# Substitutions at an antibody's interface with a LytTR-type domain

The target is an HTH LytTR-type domain-containing protein from Spirosomataceae.

Target sequence: MKTTPNFSKLHVPVKIGSRMKVFPNQILMLKADQNYTHVFLKNGSKILSSTTMGTIEKRLEGNDFFRVNRSTVINTRHIIKTGTKNLEIQTTKTDKPVLVKISRRRTKPFLAFTNLNN

Starting antibody Fv, numbered sequentially along each chain: VH: QVQLVQSGAEVKETGESLNISCKVSGNNATAQRISWVRQMPGNGLEWMGRIFILYGRSNYRPSFQGHVTISADKSTSTAYLQWRSLKASDTAMYYCARLVYILNKGGHLTITIDIWGQGTMVTVSS VL: EIVMTQSPLTLPVTPGAPASISCRSSQSLYYYEDGYLLDWYLQKPGQSPQLLIYLGSNRFSGVPDRFSGSGSGTDFTLKISRVEAEDVGVYYCMQNYYSFDFGQGTRLEIK

The predicted pose of the binder on its target:
Amino acid sequence: MKTTPNFSKLHVPVKIGSRMKVFPNQILMLKADQNYTHVFLKNGSKILSSTTMGTIEKRLEGNDFFRVNRSTVINTRHIIKTGTKNLEIQTTKTDKPVLVKISRRRTKPFLAFTNLNN
Amino acid sequence: QVQLVQSGAEVKETGESLNISCKVSGNNATAQRISWVRQMPGNGLEWMGRIFILYGRSNYRPSFQGHVTISADKSTSTAYLQWRSLKASDTAMYYCARLVYILNKGGHLTITIDIWGQGTMVTVSS
Amino acid sequence: EIVMTQSPLTLPVTPGAPASISCRSSQSLYYYEDGYLLDWYLQKPGQSPQLLIYLGSNRFSGVPDRFSGSGSGTDFTLKISRVEAEDVGVYYCMQNYYSFDFGQGTRLEIK
């Protein structure tokens, strides 16, 4: 159905491994670790998946996830502050924001993705 | 500036299909995220779902999933709300509205609804 | 889903008097620092809703400074320091923590 609009399943769990699904709103960010992906959850737990970050990212299309650099995809709904190079991502576990770096090549795409082109 | 212009009022019968539209104009129209919000007669506002026009990806409040379809045409920057089979309980005002990322002065980022269409009244009789 | 409960449902106010509208969420909307993922909207008679306050306390562009938002945790308040005739309508709070849930609305009326 390449010529028709894609419908996302926002409230349907997304496969993040061979036997594991999570709701996208539970995902804080993804970090690549060689052939594996760390899936950081909002509740503070972390899942190690044998599925590549790029594959999980594709499954999350339409859920406001954005790749900020070579190794990191973030859920933009959990960004609490943005600077010129850095994003602060809210975590409920520590109340301490997680700092995430936007690569130089990804800055302009980020502004377009968020519509912050001012 | 961005503007949202909705299709006109509809009077339909139970069981008929319907497609109402929300045309986005202005800067960066295809990069807009459009929500649909229902307001039943005499009642408050209910968020139904949204679509990111550029990617054609839609997300639904669970209570509306399967009952309506949210889609978009990127080439015309138009979002749609569609029913396959209308019910009398679908009688309502339907708004499209823009979801936008917004910064406060402290650099804090959030997403909100800042611009609303004029509304489309849908009346479904049996 | 987060349940948003407003009070009062109807608020008659004398012109020039202050008004206060309460909104309570079924779970904390804490964001960061003094910010909360809570917005306020006004729907004037016969019009589409319009944004007043975002992040709990930030006035949207063009909103008069007589409007202010405050609150913490699960309890939020919209205040109008001096009500004017143009302020008549229904006020909604909305949480944007992940989904978007509106309060049932507060109808502000001039006595």

Every structure and every effect on binding described here comes from computation, not experiment.

## Heavy CDR-H1 and CDR-H2

Does heavy A31Y give the target a stronger partner than the starting antibody? Yes, a stronger one is predicted, and it becomes the best design so far. In CDR-H1, alanine only grazes target Ala112 and Asn115. Tyrosine rests against target Ala112 and Phe113, and its backbone hydrogen-bonds to Asn115. The added ring seems to outweigh losses elsewhere, including the salt bridge from heavy Arg57 to target Glu61.

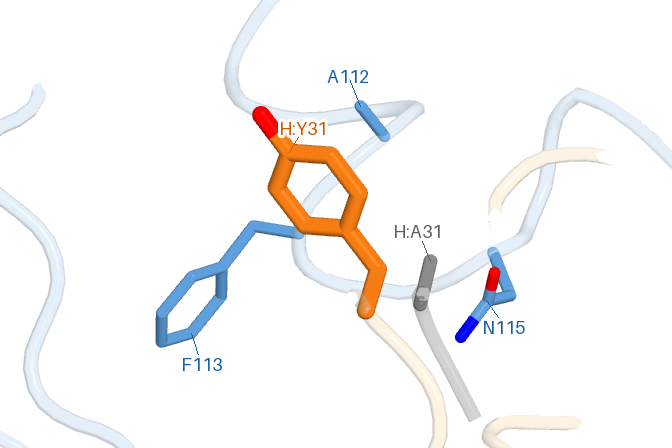
Heavy A31Y beside target Ala112, Phe113 and Asn115, with the old side chain gray, the new one orange and the target's residues blue. These views use one predicted model apiece and draw its polar contacts as dashes; some don't hold up in repeat predictions, and the text doesn't count them.

How does heavy R57H change engagement with the target? It weakens predicted engagement and is dropped. This CDR-H2 arginine hydrogen-bonds to the backbone of target Arg59 and Glu61. Histidine lies against target Glu61 and Gly62 without those bonds, perhaps because it lacks arginine's reach.

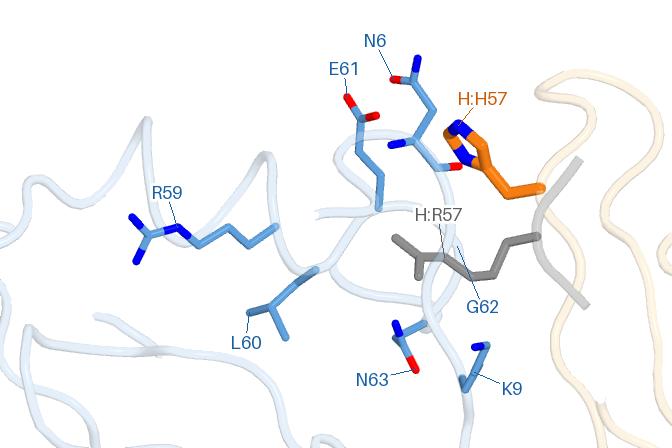
Heavy R57H with target Asn6, Lys9 and the stretch from Arg59 to Asn63.

## CDR-L1 and the heavy-chain loops

In which direction does light Y32Q push binding? Sharply downward in the prediction, so tyrosine stays. Both side chains at this CDR-L1 position meet target Ile80 and Gln90, but only tyrosine reaches Pro97. Aromatic rings stack well on proline, which may explain the cost.

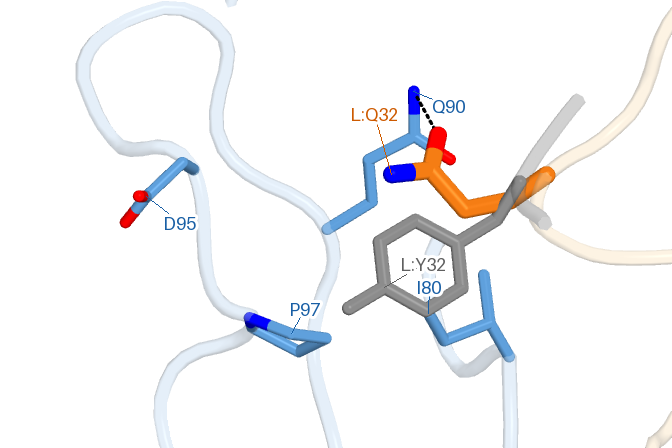
Light Y32Q with target Ile80, Gln90, Asp95 and Pro97.

Does heavy N27H/G106Y make a stronger partner than the best design so far? No, the two are predicted to be about equivalent, and the pair is not kept. Heavy position 27, in CDR-H1, trades a faint touch on target Asn118 for one on Asn117. Heavy position 106, in CDR-H3, merely brushes target Lys81 with either residue. Extra bulk apparently adds little at these edges.

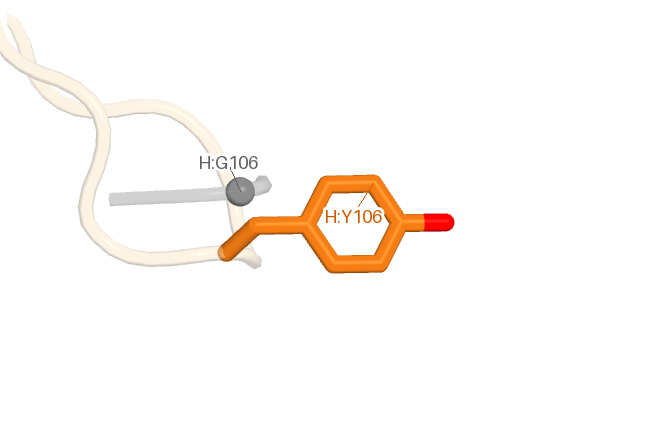
Heavy G106Y, with no target residue near enough to be drawn.

What does heavy Y31L do to engagement? It weakens it in the model, and tyrosine is retained. Leucine still meets target Ala112, but loses the contact with Phe113 and the backbone hydrogen bond to Asn115. With both alanine and leucine behind tyrosine, this CDR-H1 site appears to want a broad ring more than just a nonpolar group.

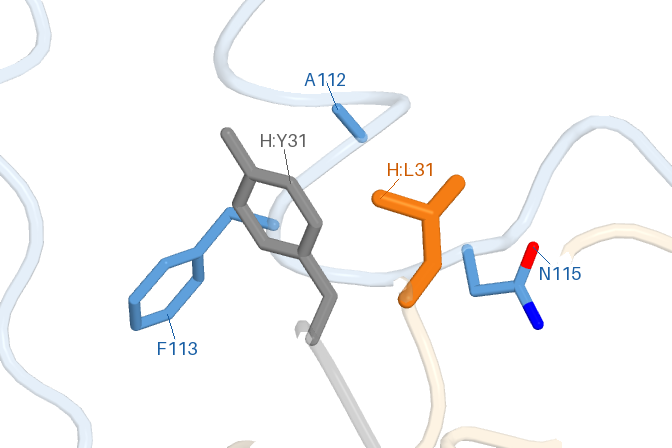
Heavy Y31L with target Ala112, Phe113 and Asn115.

Which way does heavy R33Y move binding? Predicted binding falls steeply, and the substitution is discarded. From CDR-H1, arginine forms a salt bridge with target Asp64 and a hydrogen bond to the backbone of target Phe113. The tyrosine design cannot be placed reliably on the target, so its contacts are unknown, but losing the positive charge is a plausible cause.

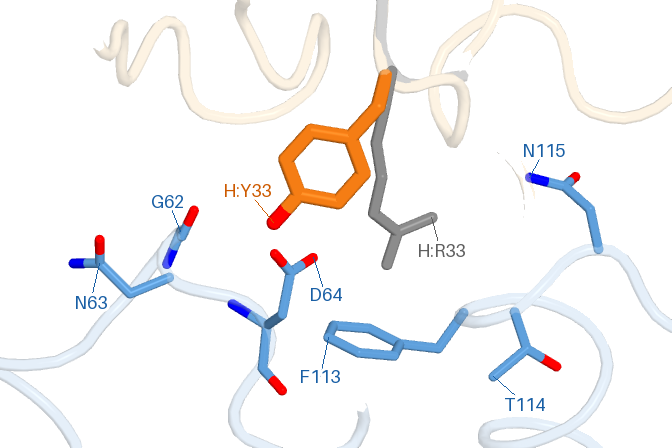
Heavy R33Y laid onto the earlier design's pose, near target residues including Asp64 and Phe113.

Does light Y31Q offer the target a stronger partner? Yes, according to the prediction, and this is now the best design so far. Glutamine keeps this CDR-L1 position against target Ile80, though it gives up tyrosine's hydrogen bond to the backbone of target Ile79. Elsewhere, heavy Arg57 gains contact with target Asn63, and heavy Leu103 with target Thr82. The local contacts do not explain the gain; possibly the slimmer side chain lets other loops settle closer.

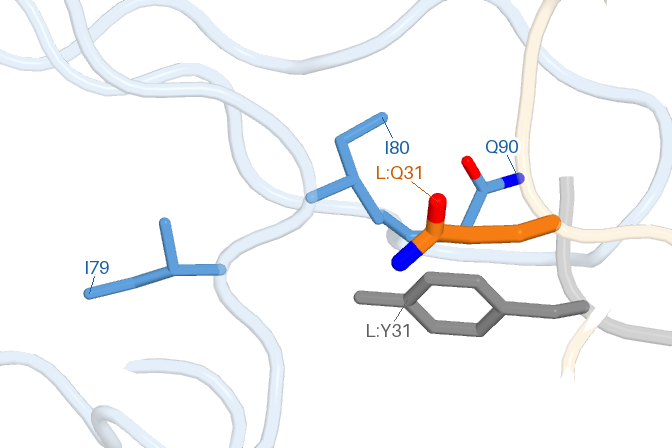
Light Y31Q with target Ile79, Ile80 and Gln90.

With light Gln31 in place, how does heavy R57H affect engagement? It greatly weakens modelled engagement, so arginine remains. Histidine hydrogen-bonds to target Lys9 and the backbone of Glu61 and Gly62, but lacks arginine's bond to the target's Arg59 backbone and its contact with Asn63. Heavy Phe52 also parts from target Gly62. Both histidine designs lose the Arg59 bond, suggesting that new bonds nearby do not replace arginine's reach.

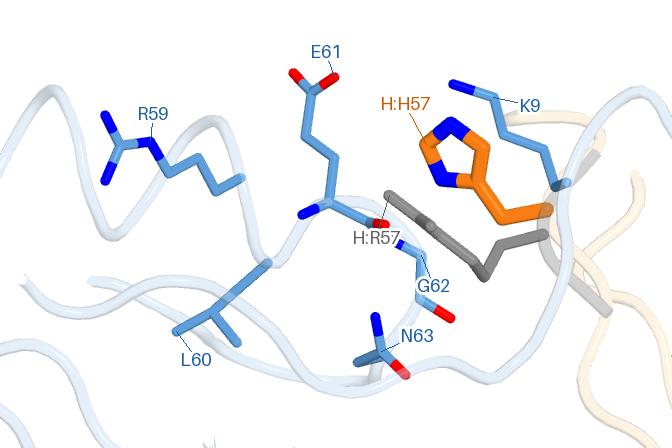
Heavy R57H with target Lys9 and the stretch from Arg59 to Asn63.

## Around CDR-H3 and CDR-L1

In which direction does heavy L103F send binding? Far downward, as computed, and leucine is kept. This CDR-H3 leucine touches both target Thr82 and Leu116, whereas phenylalanine keeps only Leu116. Heavy Arg57 also loses its hold on target Arg59 and Asn63. A rigid ring may fit poorly enough here to disturb another loop.

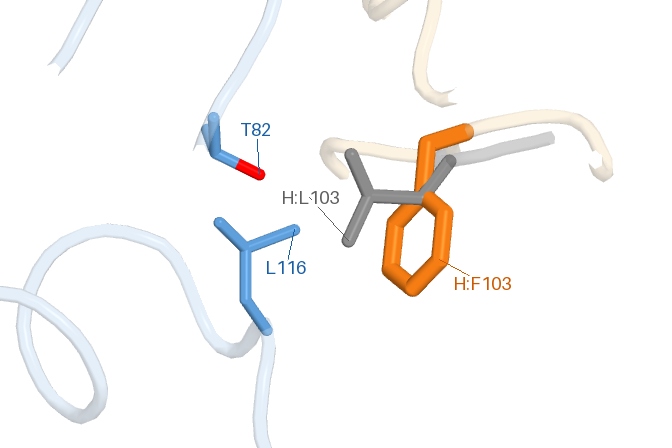
Heavy L103F with target Thr82 and Leu116.

Does heavy Y101L/light Q31L produce a stronger partner? No, a much weaker one is predicted, and neither substitution is carried forward. Heavy Tyr101, in CDR-H3, hydrogen-bonds to target Thr76 and nestles against Thr76, Thr114 and Leu116, while light Gln31 touches target Ile80. Leucine's side chain cannot supply that hydrogen bond. Still, the new complex has no trustworthy model, and the blame cannot be divided between the two changes.

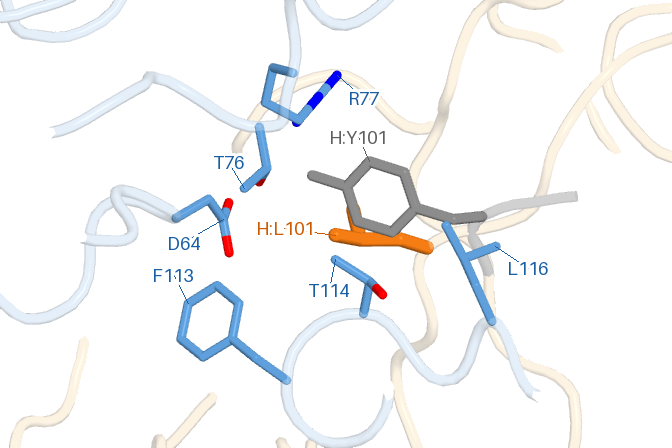
Heavy Y101L with target residues including Thr76, Thr114 and Leu116.

How does heavy N28V/L109M alter engagement? It strengthens predicted engagement, and the pair joins the best design so far. In CDR-H1, heavy Asn28 only skims target Asn115 and Asn117, and valine makes no lasting contact. In CDR-H3, methionine does what leucine did, lying against target Ile79 and Leu116 while its backbone bonds to that of Ile80. Heavy Trp47, in the framework, gains contact with target Leu10. Flexible methionine may fit its nonpolar patch better, but neither substitution is tested alone.

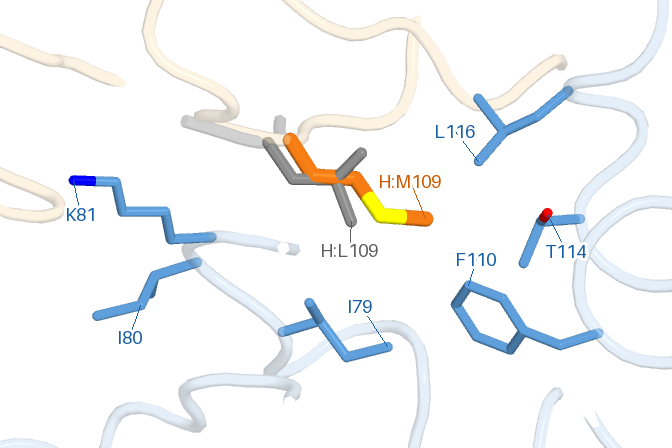
Heavy L109M with target residues including Ile79, Ile80 and Leu116.

Which way does light Q31H push binding? Steeply downward in the prediction, so glutamine stays. Glutamine leans on target Ile80, while the histidine design finds no dependable pose whose contacts could be compared. Since tyrosine also trails glutamine, rings may suit this CDR-L1 spot less well than a flexible chain.

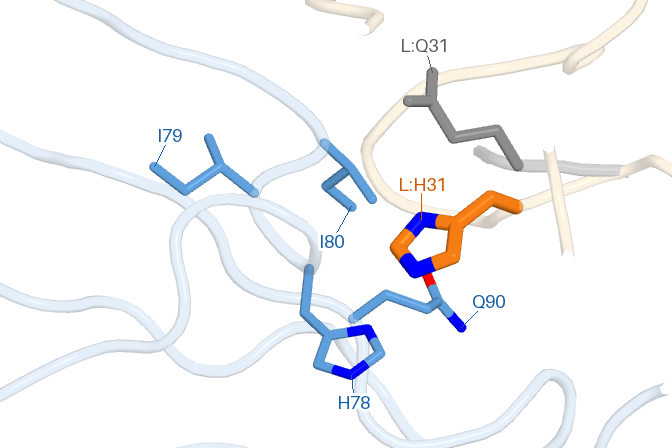
Light Q31H laid onto the earlier design's pose, with target His78, Ile79, Ile80 and Gln90.

Is heavy Y101R/L103R a stronger partner for the target? No, it is predicted to be far weaker and is set aside. Heavy Arg101 keeps tyrosine's neighbors and adds hydrogen bonds to the backbone of target Thr76, Asn115 and Asn117. Heavy Arg103 bonds to target Thr82 and Asn117 but loses leucine's snug fit against Thr82 and Leu116. Contacts from heavy Trp47 and Arg57 also lapse. The new bonds may not repay the cost of placing two charges beside a partly nonpolar surface, though each arginine's share is unknown.

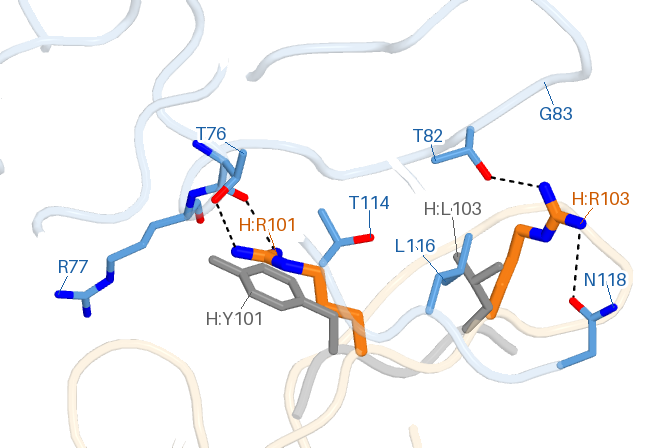
Heavy Y101R/L103R with target residues including Thr76, Thr82, Thr114 and Leu116.

How does heavy R98M change engagement? It weakens it in the model and is not kept. At the base of CDR-H3, arginine has no stable contact with the target, and methionine only grazes target Asn115. Although heavy Arg33 gains packing against target Phe113, heavy Tyr31, Trp47 and Arg57 lose their links to target Asn115, Leu10 and Arg59, respectively. Heavy Arg98 may therefore help indirectly, by supporting the shape of the loops.

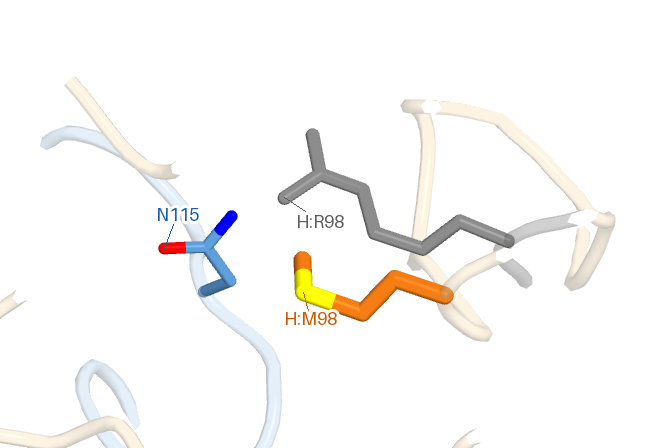
Heavy R98M with target Asn115.

## CDR-H2 and the edge of CDR-L1

In which direction does heavy F52Y move binding? Strongly downward, as computed, so phenylalanine stays. This CDR-H2 ring spans target Gly62 and Phe113, while tyrosine holds only Gly62. Nearby heavy Arg57 and Asn59 lose contacts too. The only chemical difference is a hydroxyl, which suggests the site has no room or no partner for one.

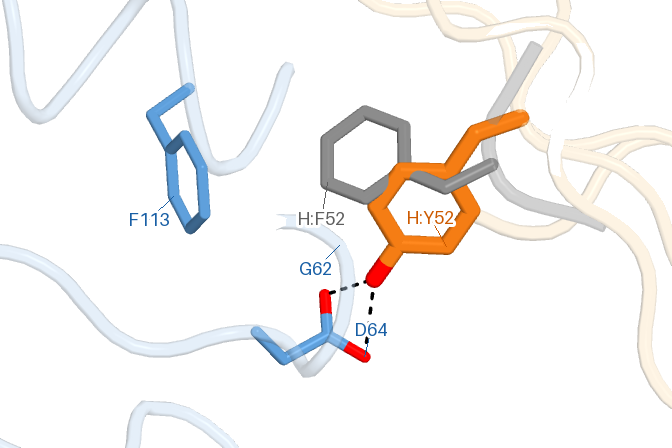
Heavy F52Y with target Gly62, Asp64 and Phe113.

Does light S28T give the target a stronger partner? No, a weaker one is predicted, and serine remains. Its light touch on target Lys93 disappears with threonine. Light Gln31 also leaves target Ile80, and heavy Arg57 and Asn59 lose hydrogen bonds to target Arg59 and Asn63, respectively. Threonine's branching may shift CDR-L1, since the faint local contact explains little.

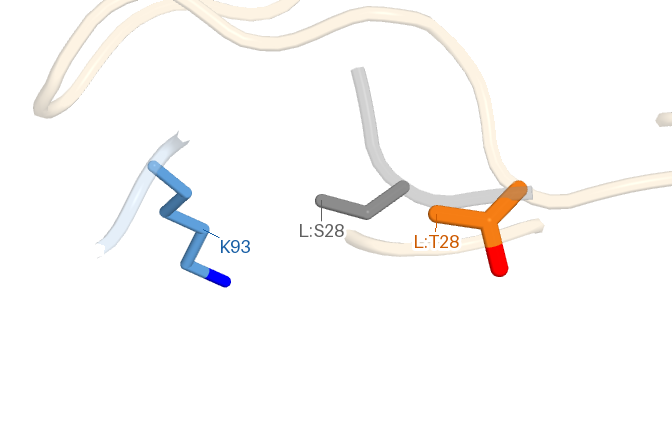
Light S28T with target Lys93.

## The whole interface

The best design overall carries heavy N28V/A31Y/L109M and light Y31Q. It is predicted to bind far better than the starting antibody, and its interface is modelled with confidence.

Final sequence: VH: QVQLVQSGAEVKETGESLNISCKVSGNVATYQRISWVRQMPGNGLEWMGRIFILYGRSNYRPSFQGHVTISADKSTSTAYLQWRSLKASDTAMYYCARLVYILNKGGHMTITIDIWGQGTMVTVSS VL: EIVMTQSPLTLPVTPGAPASISCRSSQSLYQYEDGYLLDWYLQKPGQSPQLLIYLGSNRFSGVPDRFSGSGSGTDFTLKISRVEAEDVGVYYCMQNYYSFDFGQGTRLEIK

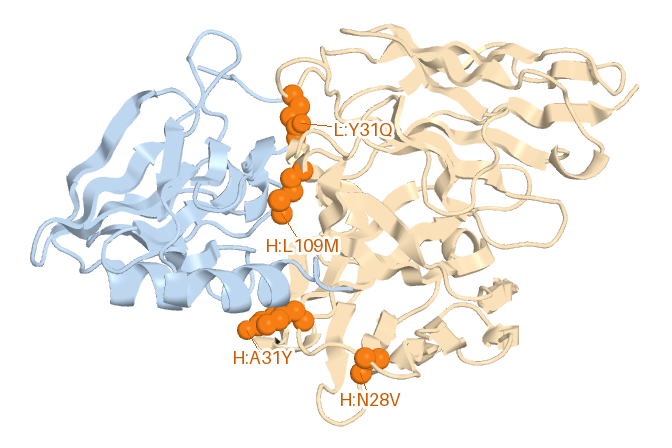
The final complex, with the target pale blue, the binder pale orange and the side chains that differ from the start as orange spheres.

Against the target's Arg59 to Asp64 stretch, the predictions favor long, positively charged side chains. Heavy Arg33 and Arg50 pair with target Asp64, and heavy Arg57 reaches the target's backbone. Around target Phe113 they favor aromatic rings: tyrosine at heavy 31 and phenylalanine at heavy 52.

Around target Leu116, the preferred CDR-H3 residues are uncharged and largely nonpolar: heavy Tyr101, Leu103 and Met109, the last supported only in combination with heavy Val28. Backbone hydrogen bonds from heavy Gly107 and Met109 fasten the loop to target Thr82 and Ile80. On the light chain, the predictions favor flexible Gln31 beside target Ile80 and aromatic Tyr32 against target Pro97. Light Tyr97 and Tyr98 also contribute around target Lys42 and Arg77, though neither is varied.

The predictions argue against replacing heavy Arg33, Arg57 or Arg98 with the neutral residues tried, and against adding a hydroxyl at heavy 52, a ring at heavy 103 or paired arginines at heavy 101 and 103. They also disfavor histidine at light 31 and threonine at light 28. Here, extra hydrogen bonds do not by themselves improve predicted binding, so each substitution is best judged by its effect on the whole interface.